Side-chain changes in a minibinder against a bacterial PsbP domain protein

The target was a bacterial PsbP C-terminal domain-containing protein, or possibly one domain of it: MIFRLLLPILLAGCVSLPRSFHALHYRNQTVFLDRHHSYKVGPLSEGWQMQANKNPGILFKHKDYHATIATEALCGAAFEDLSLDLLTEHLLVGLKNIKKSKTETWQLSGREALYTLAQAELDGVAVQLNIVVLKKNECQFDFLATSFPQFGREVSNDFENFVKGFDY

The starting binder was a helical protein of 69 residues: MSELEKFLEKIKKKFYKEFDKEVEESDDDDDSEEAKKLRKRRFVFLLQRLLIFAESPEYREAKKRLEER

Predicted structure:
Amino acid sequence: MIFRLLLPILLAGCVSLPRSFHALHYRNQTVFLDRHHSYKVGPLSEGWQMQANKNPGILFKHKDYHATIATEALCGAAFEDLSLDLLTEHLLVGLKNIKKSKTETWQLSGREALYTLAQAELDGVAVQLNIVVLKKNECQFDFLATSFPQFGREVSNDFENFVKGFDY
Amino acid sequence: MSELEKFLEKIKKKFYKEFDKEVEESDDDDDSEEAKKLRKRRFVFLLQRLLIFAESPEYREAKKRLEER
């Protein structure tokens, strides 16, 4: 039936479900979310190498410190309007014995962001974590660093430079 | 493959089991299938970044010292 084929197309177009979008790829201090959305990040010092991965998100590993820096966004329908504290707790998955040594409120791109510096254990191994979360324009943005404590200061400096260039 | 990989895989399986249960039981959070799938992938990404960190010689050495006591 000709009308039945046309009606399903029109009805599918009438479904008011918000789009989800997220970090797809990175180039030149820009994280692309979809055809129309991207966010800027700060520069990375020499030694940070982008890692290939099968999942959404952008990941770098430092060739000397063996630390990681990660960023991801959840936008649109995937966005969850939770407190910044709760969003931070979600990023601590896989870690144990977490002790937050510093918590700071930053301003990034005109929005409140929560910075957390923590010590923790990854399967018994001591690690440092740097976390920044913020919400803007129905997006949650995550920034994470994981480092060995002996390189914690150097990684913190690089991470903070990376995050402080955020603009969306 | 490694003990950490097995540990993180166990956490991933537990999360998928609990996530699928919450989706099935929740009537108040009726998100699109695409949004739920994306949140699930993000969880895997969070675990993956820990695995990549642990692929370093420093992690292996630290684990070795812990196992030696």
């Amino acid at each position: 039936m000709i009308f039945r084929l046309l009606l399903p197309i029109l009805l599918a177009g009438c479904v008011s479900l918000p789009r989800s979008f997220h970090a797809l790829h990175y180039r030149n201090q820009t994280v692309f979310l979809d055809r129309h959305h991207s966010y800027k990040v700060g520069p990375l010092s020499e030694g940070w190498q982008m890692q290939a991965n099968k999942n959404p998100g952008i990941l770098f590993k430092h060739k000397d410190y063996h630390a990681t820096i990660a960023t991801e966004a959840l936008c649109g329908a995937a966005f969850e309007d939770l407190s910044l504290d709760l969003l931070t707790e979600h990023l601590l998955v896989g870690l144990k014995n977490i002790k937050k040594s510093k918590t700071e409120t930053w301003q990034l791109s005109g929005r409140e962001a929560l910075y957390t510096l923590a010590q923790a254990e990854l399967d018994g191994v001591a690690v440092q974590l740097n976390i920044v979360v913020l919400k803007k324009n129905e997006c949650q943005f995550d920034f994470l660093a994981t480092s060995f404590p002996q390189f914690g200061r150097e990684v913190s400096n690089d991470f903070e430079n990376f995050v402080k260039g955020f603009d969306y | 493959m490694s003990e950490l990989e097995k540990f993180l895989e166990k956490i991933k399986k537990k999360f998928y089991k609990e996530f699928d249960k919450e989706v099935e039981e929740s009537d108040d959070d009726d998100d699109s299938e695409e949004a739920k799938k994306l949140r699930k992938r993000r969880f895997v990404f969070l675990l993956q970044r820990l695995l990549i960190f642990a692929e370093s010689p420093e992690y292996r050495e630290a684990k070795k010292r812990l196992e030696e006591r």

The site lay on the target's β-strands and neighboring loops and helices. The binder's second helix ran across it, from target Ala78 and Glu80, past Glu72 and Leu59, to Val127 and Phe148. Its third helix lay against target His66 and the segment from Leu122 to Val125.

All structures and effects described here came from prediction, and real binding may differ. Each mutant was built on and compared with the reference, meaning the best design so far, initially the starting binder.

The mutant combining E34R, Q48Y and R49M was predicted to destabilize binding. Binder Gln48 had hydrogen-bonded to target Asn55, whereas tyrosine rested against that residue and bonded to the target's Ala52 backbone. Methionine at 49 reached target Ala70 and Leu144 but gave up arginine's hydrogen bond to the Leu91 backbone, and Arg34 found no lasting partner. The new hydrophobic contacts may not have repaid the lost bonds, though no single change could be blamed.

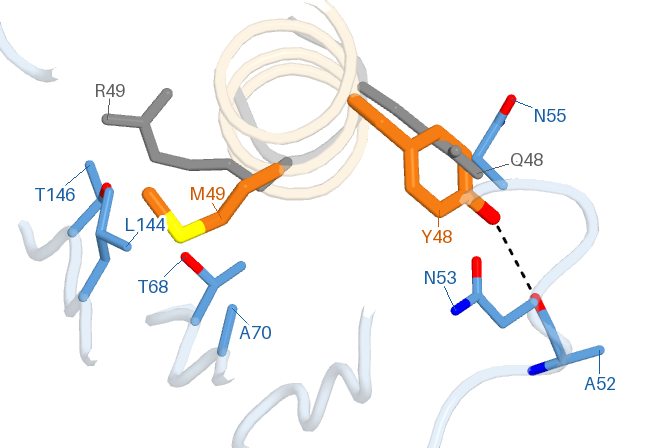
R49M and Q48Y near target Asn55, Ala70 and Leu144, with old side chains in gray, new ones in orange and target residues in blue. These views use one predicted model apiece and draw its polar contacts as dashes; the text goes by what most predictions agree on, which may be fewer bonds.

F45I was a predicted regression from the reference. The binder's Phe45 ring had spanned target Pro56, Gly57, Ile58, Ala70 and Glu72. Isoleucine no longer reached Ile58 or Ala70, suggesting that a hydrophobic side chain also needed enough reach to cover this surface.

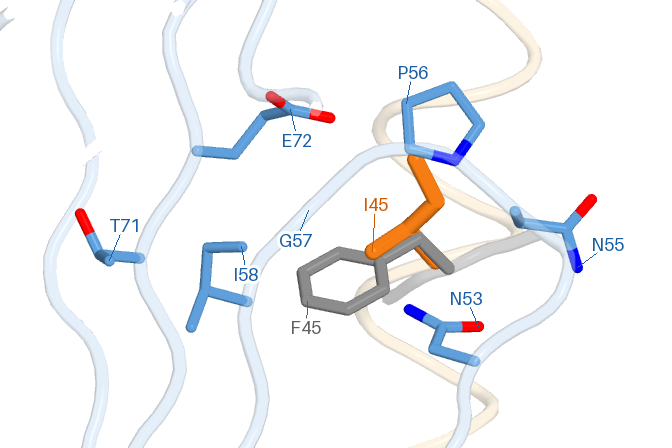
F45I beside target Pro56, Gly57, Ile58 and Glu72.

With Y59N, computed affinity fell far below that of the reference. Tyr59, on the binder's third helix, had lain against target Leu122, Val125 and Phe148 and hydrogen-bonded to the Leu122 backbone. The mutant could not be placed reliably on the target, probably because a short amide could not replace a ring among these nonpolar groups.

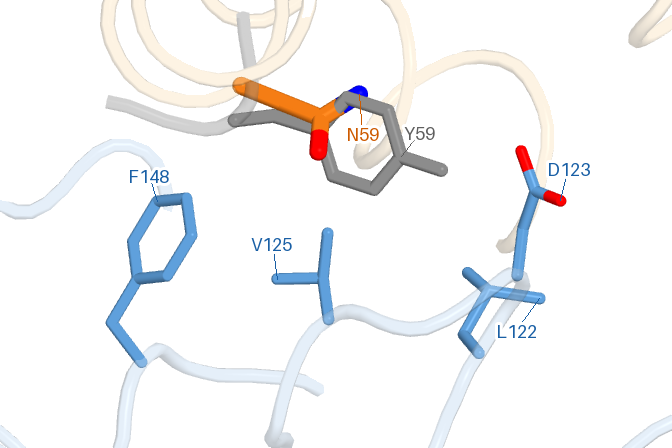
Y59N near target Leu122, Val125 and Phe148.

The R42N, L47Y, Y59F mutant was expected to bind the target less well. Asparagine at 42 exchanged a salt bridge with target Asp142 for hydrogen bonds to Glu72 and His90, and tyrosine at 47 lost leucine's contact with target Val93. Binder Phe59 preserved the ring packing but lacked the hydroxyl to bond with the target backbone. Any of these losses could have contributed.

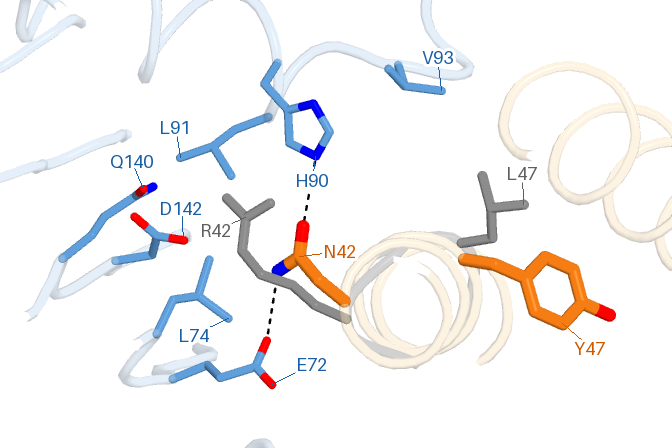
R42N and L47Y near target Glu72, His90, Val93 and Asp142.

Together, I52V, F53K and A54I were strongly destabilizing for predicted binding, and no dependable complex emerged. Binder Ile52 had touched target Leu59, while Ala54 had only grazed target Leu122. Binder Phe53 had been enclosed by target Ala67, Leu122, Val127, Thr146, Ser147 and Phe148. Placing a charge in that largely nonpolar pocket was the likeliest cause, although the changes were not separated.

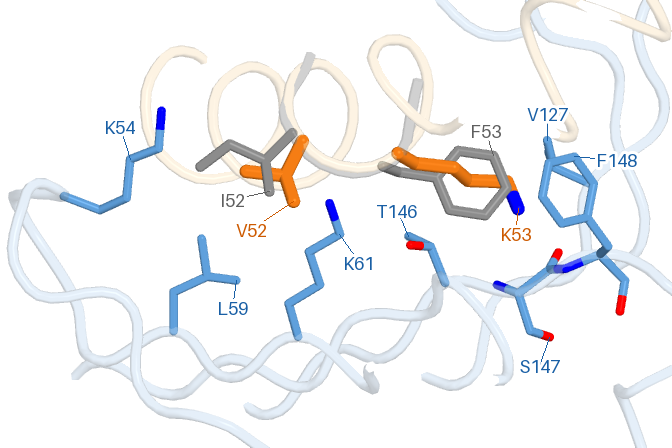
F53K and I52V near target Leu59, Val127 and Phe148.

F53N alone marked a large computed step back from the reference, again leaving the binding position uncertain. Asparagine is uncharged, so losing the ring's bulk and hydrophobic surface appeared sufficient to disrupt the fit.

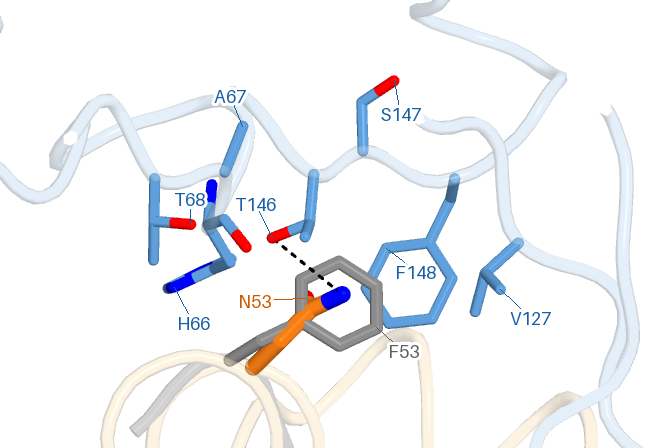
F53N near target Ala67, Val127, Thr146 and Phe148.

For D27G, L38F and F45N combined, predicted affinity decreased, and the binder shifted on the target. Its loop position 27 made no persistent contact before or after. Phenylalanine at 38 retained target Leu74 and Ala78 but lost His22. Asparagine at 45 hydrogen-bonded to target Glu72 but left Gly57, Ile58 and Ala70, a loss of coverage that resembled F45I and might explain the result.

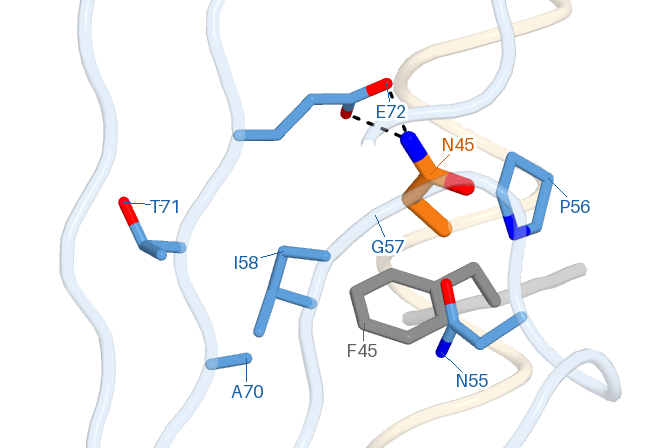
F45N near target Pro56, Ala70 and Glu72.

The L4I, L46K, P57R mutant was modelled to bind about as well as the reference, which was retained. Binder Ile4 preserved the contact with target Leu122, and Arg57 lost only a glancing touch on target His66. Lysine at 46 gave up target Val93 and Leu144 but lay along His90 and Leu91, its methylene groups perhaps standing in for part of the leucine.

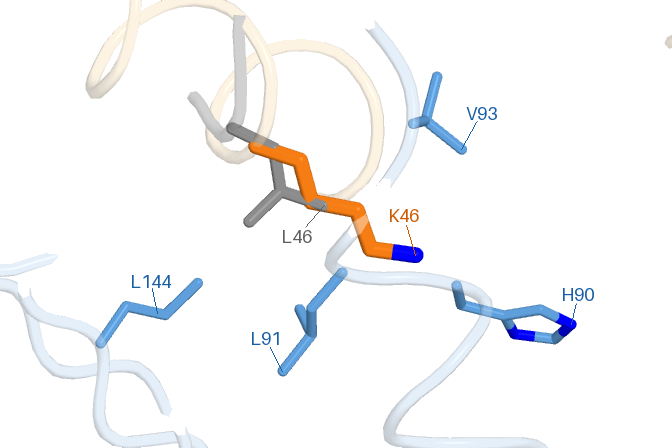
L46K among target His90, Leu91, Val93 and Leu144.

F53H was predicted to be highly destabilizing for the complex. Histidine still met target Val127, Thr146, Ser147 and Phe148, but no longer Ala67 or Leu122. Since much of the packing survived, the size of the loss suggested that a smaller, polar ring was poorly suited to this pocket.

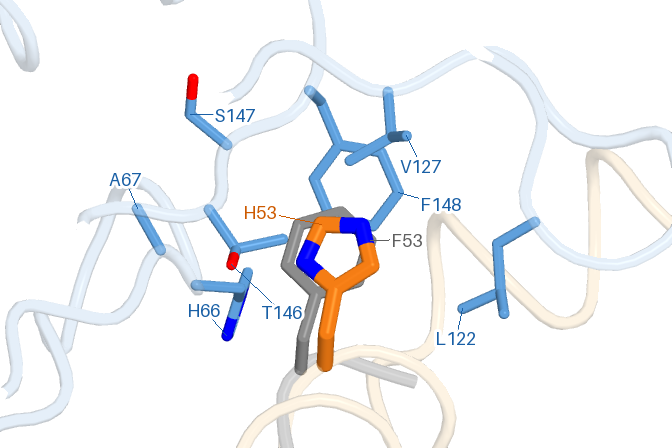
F53H among target Leu122, Val127, Thr146 and Phe148.

E34R, R49F and Y59E together amounted to a severe predicted regression, with no trustworthy placement of the binder. Its Glu34 had scarcely met target Ser20, and phenylalanine at 49 could not supply arginine's bond to the target backbone. Glutamate in place of the Tyr59 ring was a plausible main cause, given the result of Y59N.

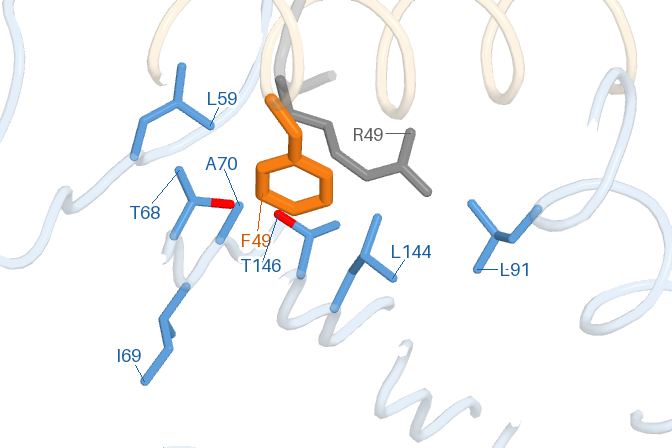
R49F near target Leu59, Ala70 and Leu144.

With F45V, expected affinity decreased relative to the reference. Valine touched target Pro56 and Gly57 but fell short of Ile58, Ala70 and Glu72. As with isoleucine, shortening the side chain seemed costly when nothing else filled the space.

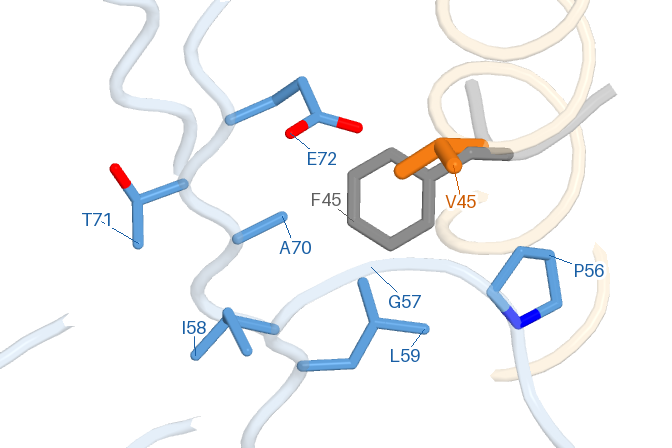
F45V near target Pro56, Gly57, Ala70 and Glu72.

The R39I, R49L, I52E mutant was predicted to bind about equally well, in a shifted position, and was not carried forward. Isoleucine at 39 traded backbone hydrogen bonds and a salt bridge with target Glu80 for packing on Ala78 and Leu82. Binder Leu49 lost its bond to the target's Leu91 backbone but added Ala70 and Leu144. Binder Glu52 kept both the contact with target Leu59 and the main-chain bond to Lys61. Nonpolar gains may have balanced polar losses.

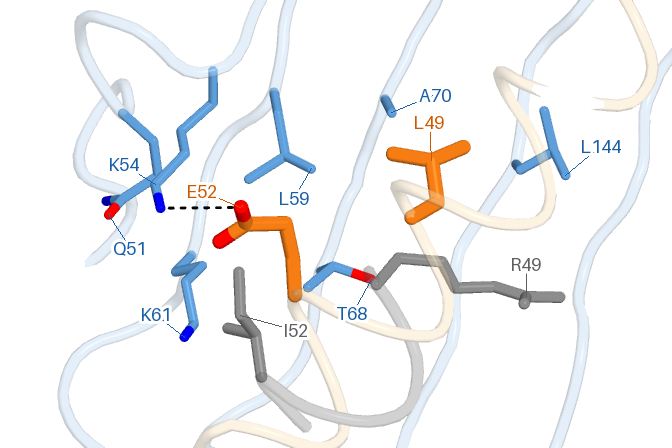
R49L and I52E near target Leu59, Lys61, Ala70 and Leu144.

F53E was sharply destabilizing for computed binding, and the model found no convincing arrangement of the two chains. A carboxylate is costly to remove from water, and the pocket around target Val127 and Phe148 presumably offered little compensation.

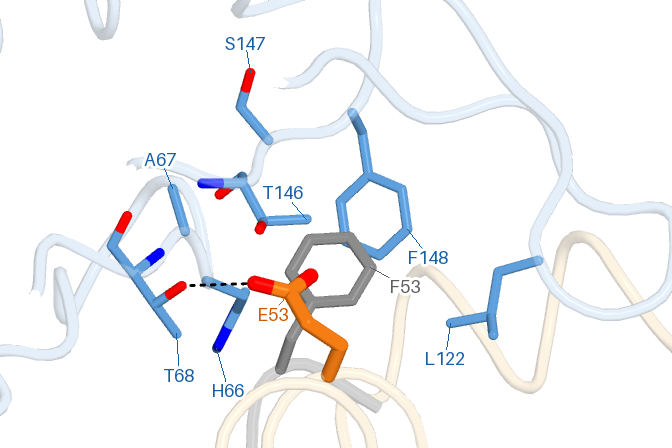
F53E near target Leu122, Thr146 and Phe148.

F15M was a large predicted improvement on the reference and replaced it. Phe15, on the binder's first helix, had made no consistent target contact, whereas methionine settled against target Gly94. The binder shifted, bringing its Glu18 onto Gly94 as well and its Lys14 into a salt bridge with target Asp123, while its Arg39 lost the bridge to Glu80. A flexible, unbranched side chain may have let the first helix approach this loop more closely than the rigid ring had allowed.

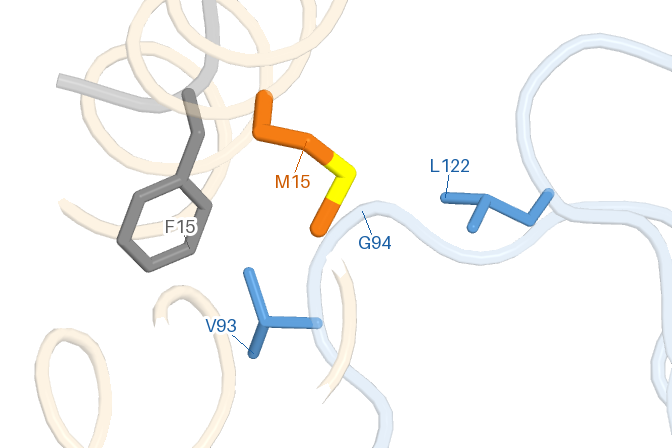
F15M near target Val93, Gly94 and Leu122, with the old binder superimposed on the new pose.

Adding R39S, L46F and F53T lowered predicted affinity far below the new reference. Binder Ser39 lost arginine's contact with target His90, while Phe46 spread beyond target Leu91 to Ala70, Glu72, Asp142 and Leu144. Threonine at 53 touched target Leu122 but lost Val127 and Ser147, and the binder's Lys14 salt bridge disappeared. The earlier single changes at 53 made removal of that ring the leading suspect.

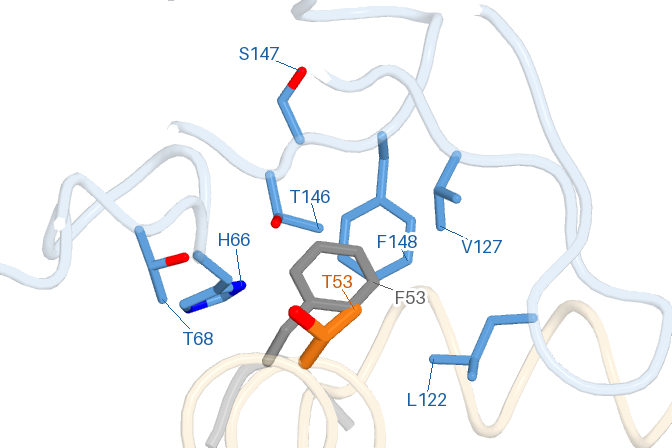
F53T near target Leu122, Val127, Thr146 and Phe148.

The R39Y, R42S, E58Q mutant was expected to bind much more weakly. Binder Arg42 had lain along target Leu74, Leu87 and Leu91, bonding to the Leu87 backbone and pairing with Asp142; serine kept only Leu74. Tyrosine at 39 moved from target His90 to Leu74, Ala78 and Glu80, while Gln58 preserved glutamate's contacts with target His66 and Phe148. The binder shifted, and its Met15 left target Gly94. Loss of the long, charged Arg42 probably contributed, though it was not tested alone.

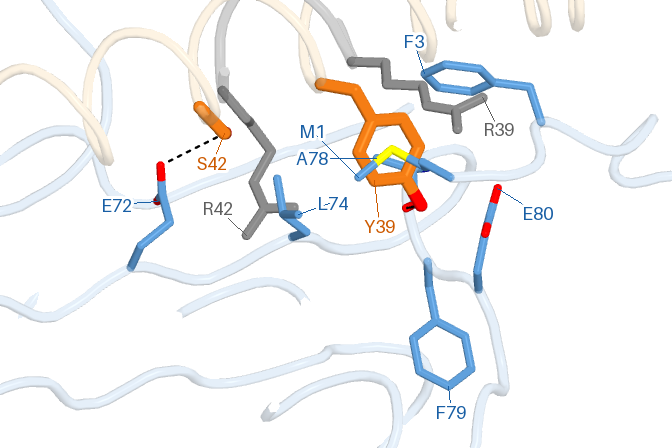
R42S and R39Y near target Glu72, Leu74, Ala78 and Glu80, with the old binder overlaid on the new pose.

K14Y, F45Y and L50F in combination were greatly destabilizing for modelled binding. Binder Tyr14 replaced the salt bridge to target Asp123 with a bond to the Gly94 backbone. Binder Tyr45 added hydrogen bonds to target Asp142 and the Thr71 backbone, and Phe50 retained target Leu95 and Leu122. Binder Arg42 lost its hold on target Leu87, but the contacts did not clearly account for so large a decline.

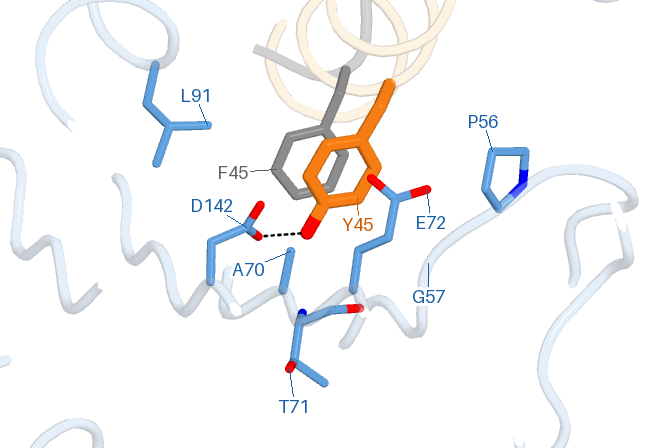
F45Y near target Ala70, Thr71, Glu72 and Asp142.

L38F, F45T and R49W together were a predicted improvement and became the reference. Where binder Leu38 had touched target Glu80, phenylalanine nestled among Leu74, Phe79, Leu82 and Gln140. Threonine at 45 withdrew from target Ala70 and Thr71, touched Pro56 and hydrogen-bonded to Glu72. Tryptophan at 49 kept arginine's contacts with target Leu59, Ala70 and Leu144 and its bond to the Pro56 backbone, while extending over Thr71 and Glu72. The indole thus seemed to cover the surface vacated by Phe45, which could explain why a small residue at 45 was now tolerated. The gain could be assigned only to the combination.

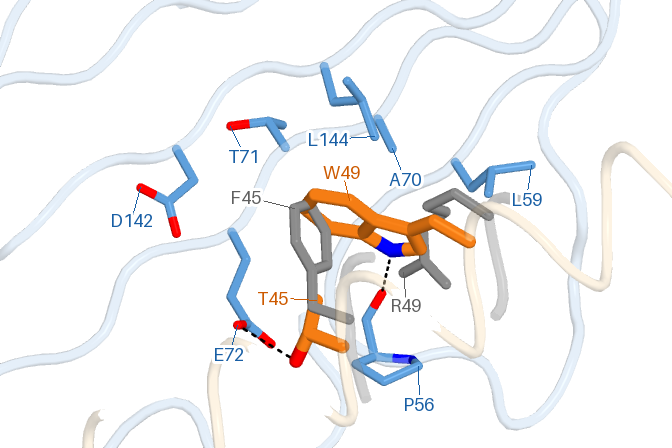
R49W and F45T near target Pro56, Leu59, Ala70, Glu72 and Leu144.

This mutant was the best design overall. Carrying F15M, L38F, F45T and R49W, it had a confidently modelled interface and was predicted to bind far better than the starting binder: MSELEKFLEKIKKKMYKEFDKEVEESDDDDDSEEAKKFRKRRFVTLLQWLLIFAESPEYREAKKRLEER

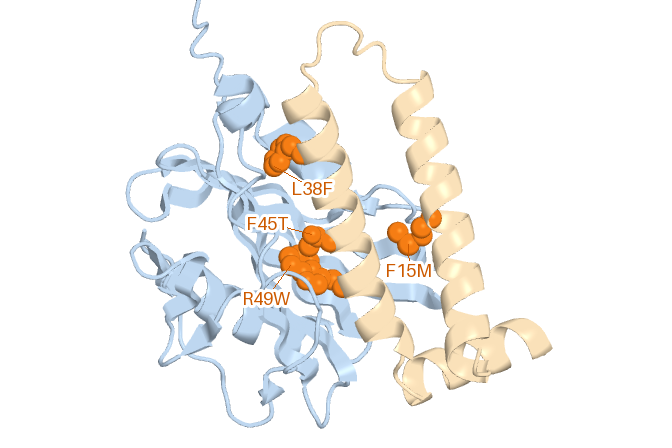
The final complex, with the target in pale blue, the binder in pale orange and side chains that differ from the start as orange spheres.

For this target, the predictions favored aromatic anchors at binder positions 53 and 59: phenylalanine in the pocket formed by target Val127, Thr146 and Phe148, and tyrosine against Leu122 and Val125. Every mutant with a smaller polar or charged residue at either position fared far worse. They also favored a large ring over target Ala70 and Glu72, supplied either by binder Phe45 or by Trp49 with a small threonine beside it. Shrinking position 45 without that compensation was disfavored.

Around this core, the preferred design had a flexible methionine at 15 against target Gly94, arginine at 42 reaching target Asp142, and lysine at 14 paired with target Asp123, although the evidence for the two charges came from combined changes. Phenylalanine at 38 fitted the nonpolar patch at target Leu74 and Phe79 in that design, while positions 39, 46 and 52 appeared more tolerant in the starting binder. Added hydrogen bonds did not by themselves ensure better predicted binding; the more consistent preference was to keep the target's nonpolar surfaces covered.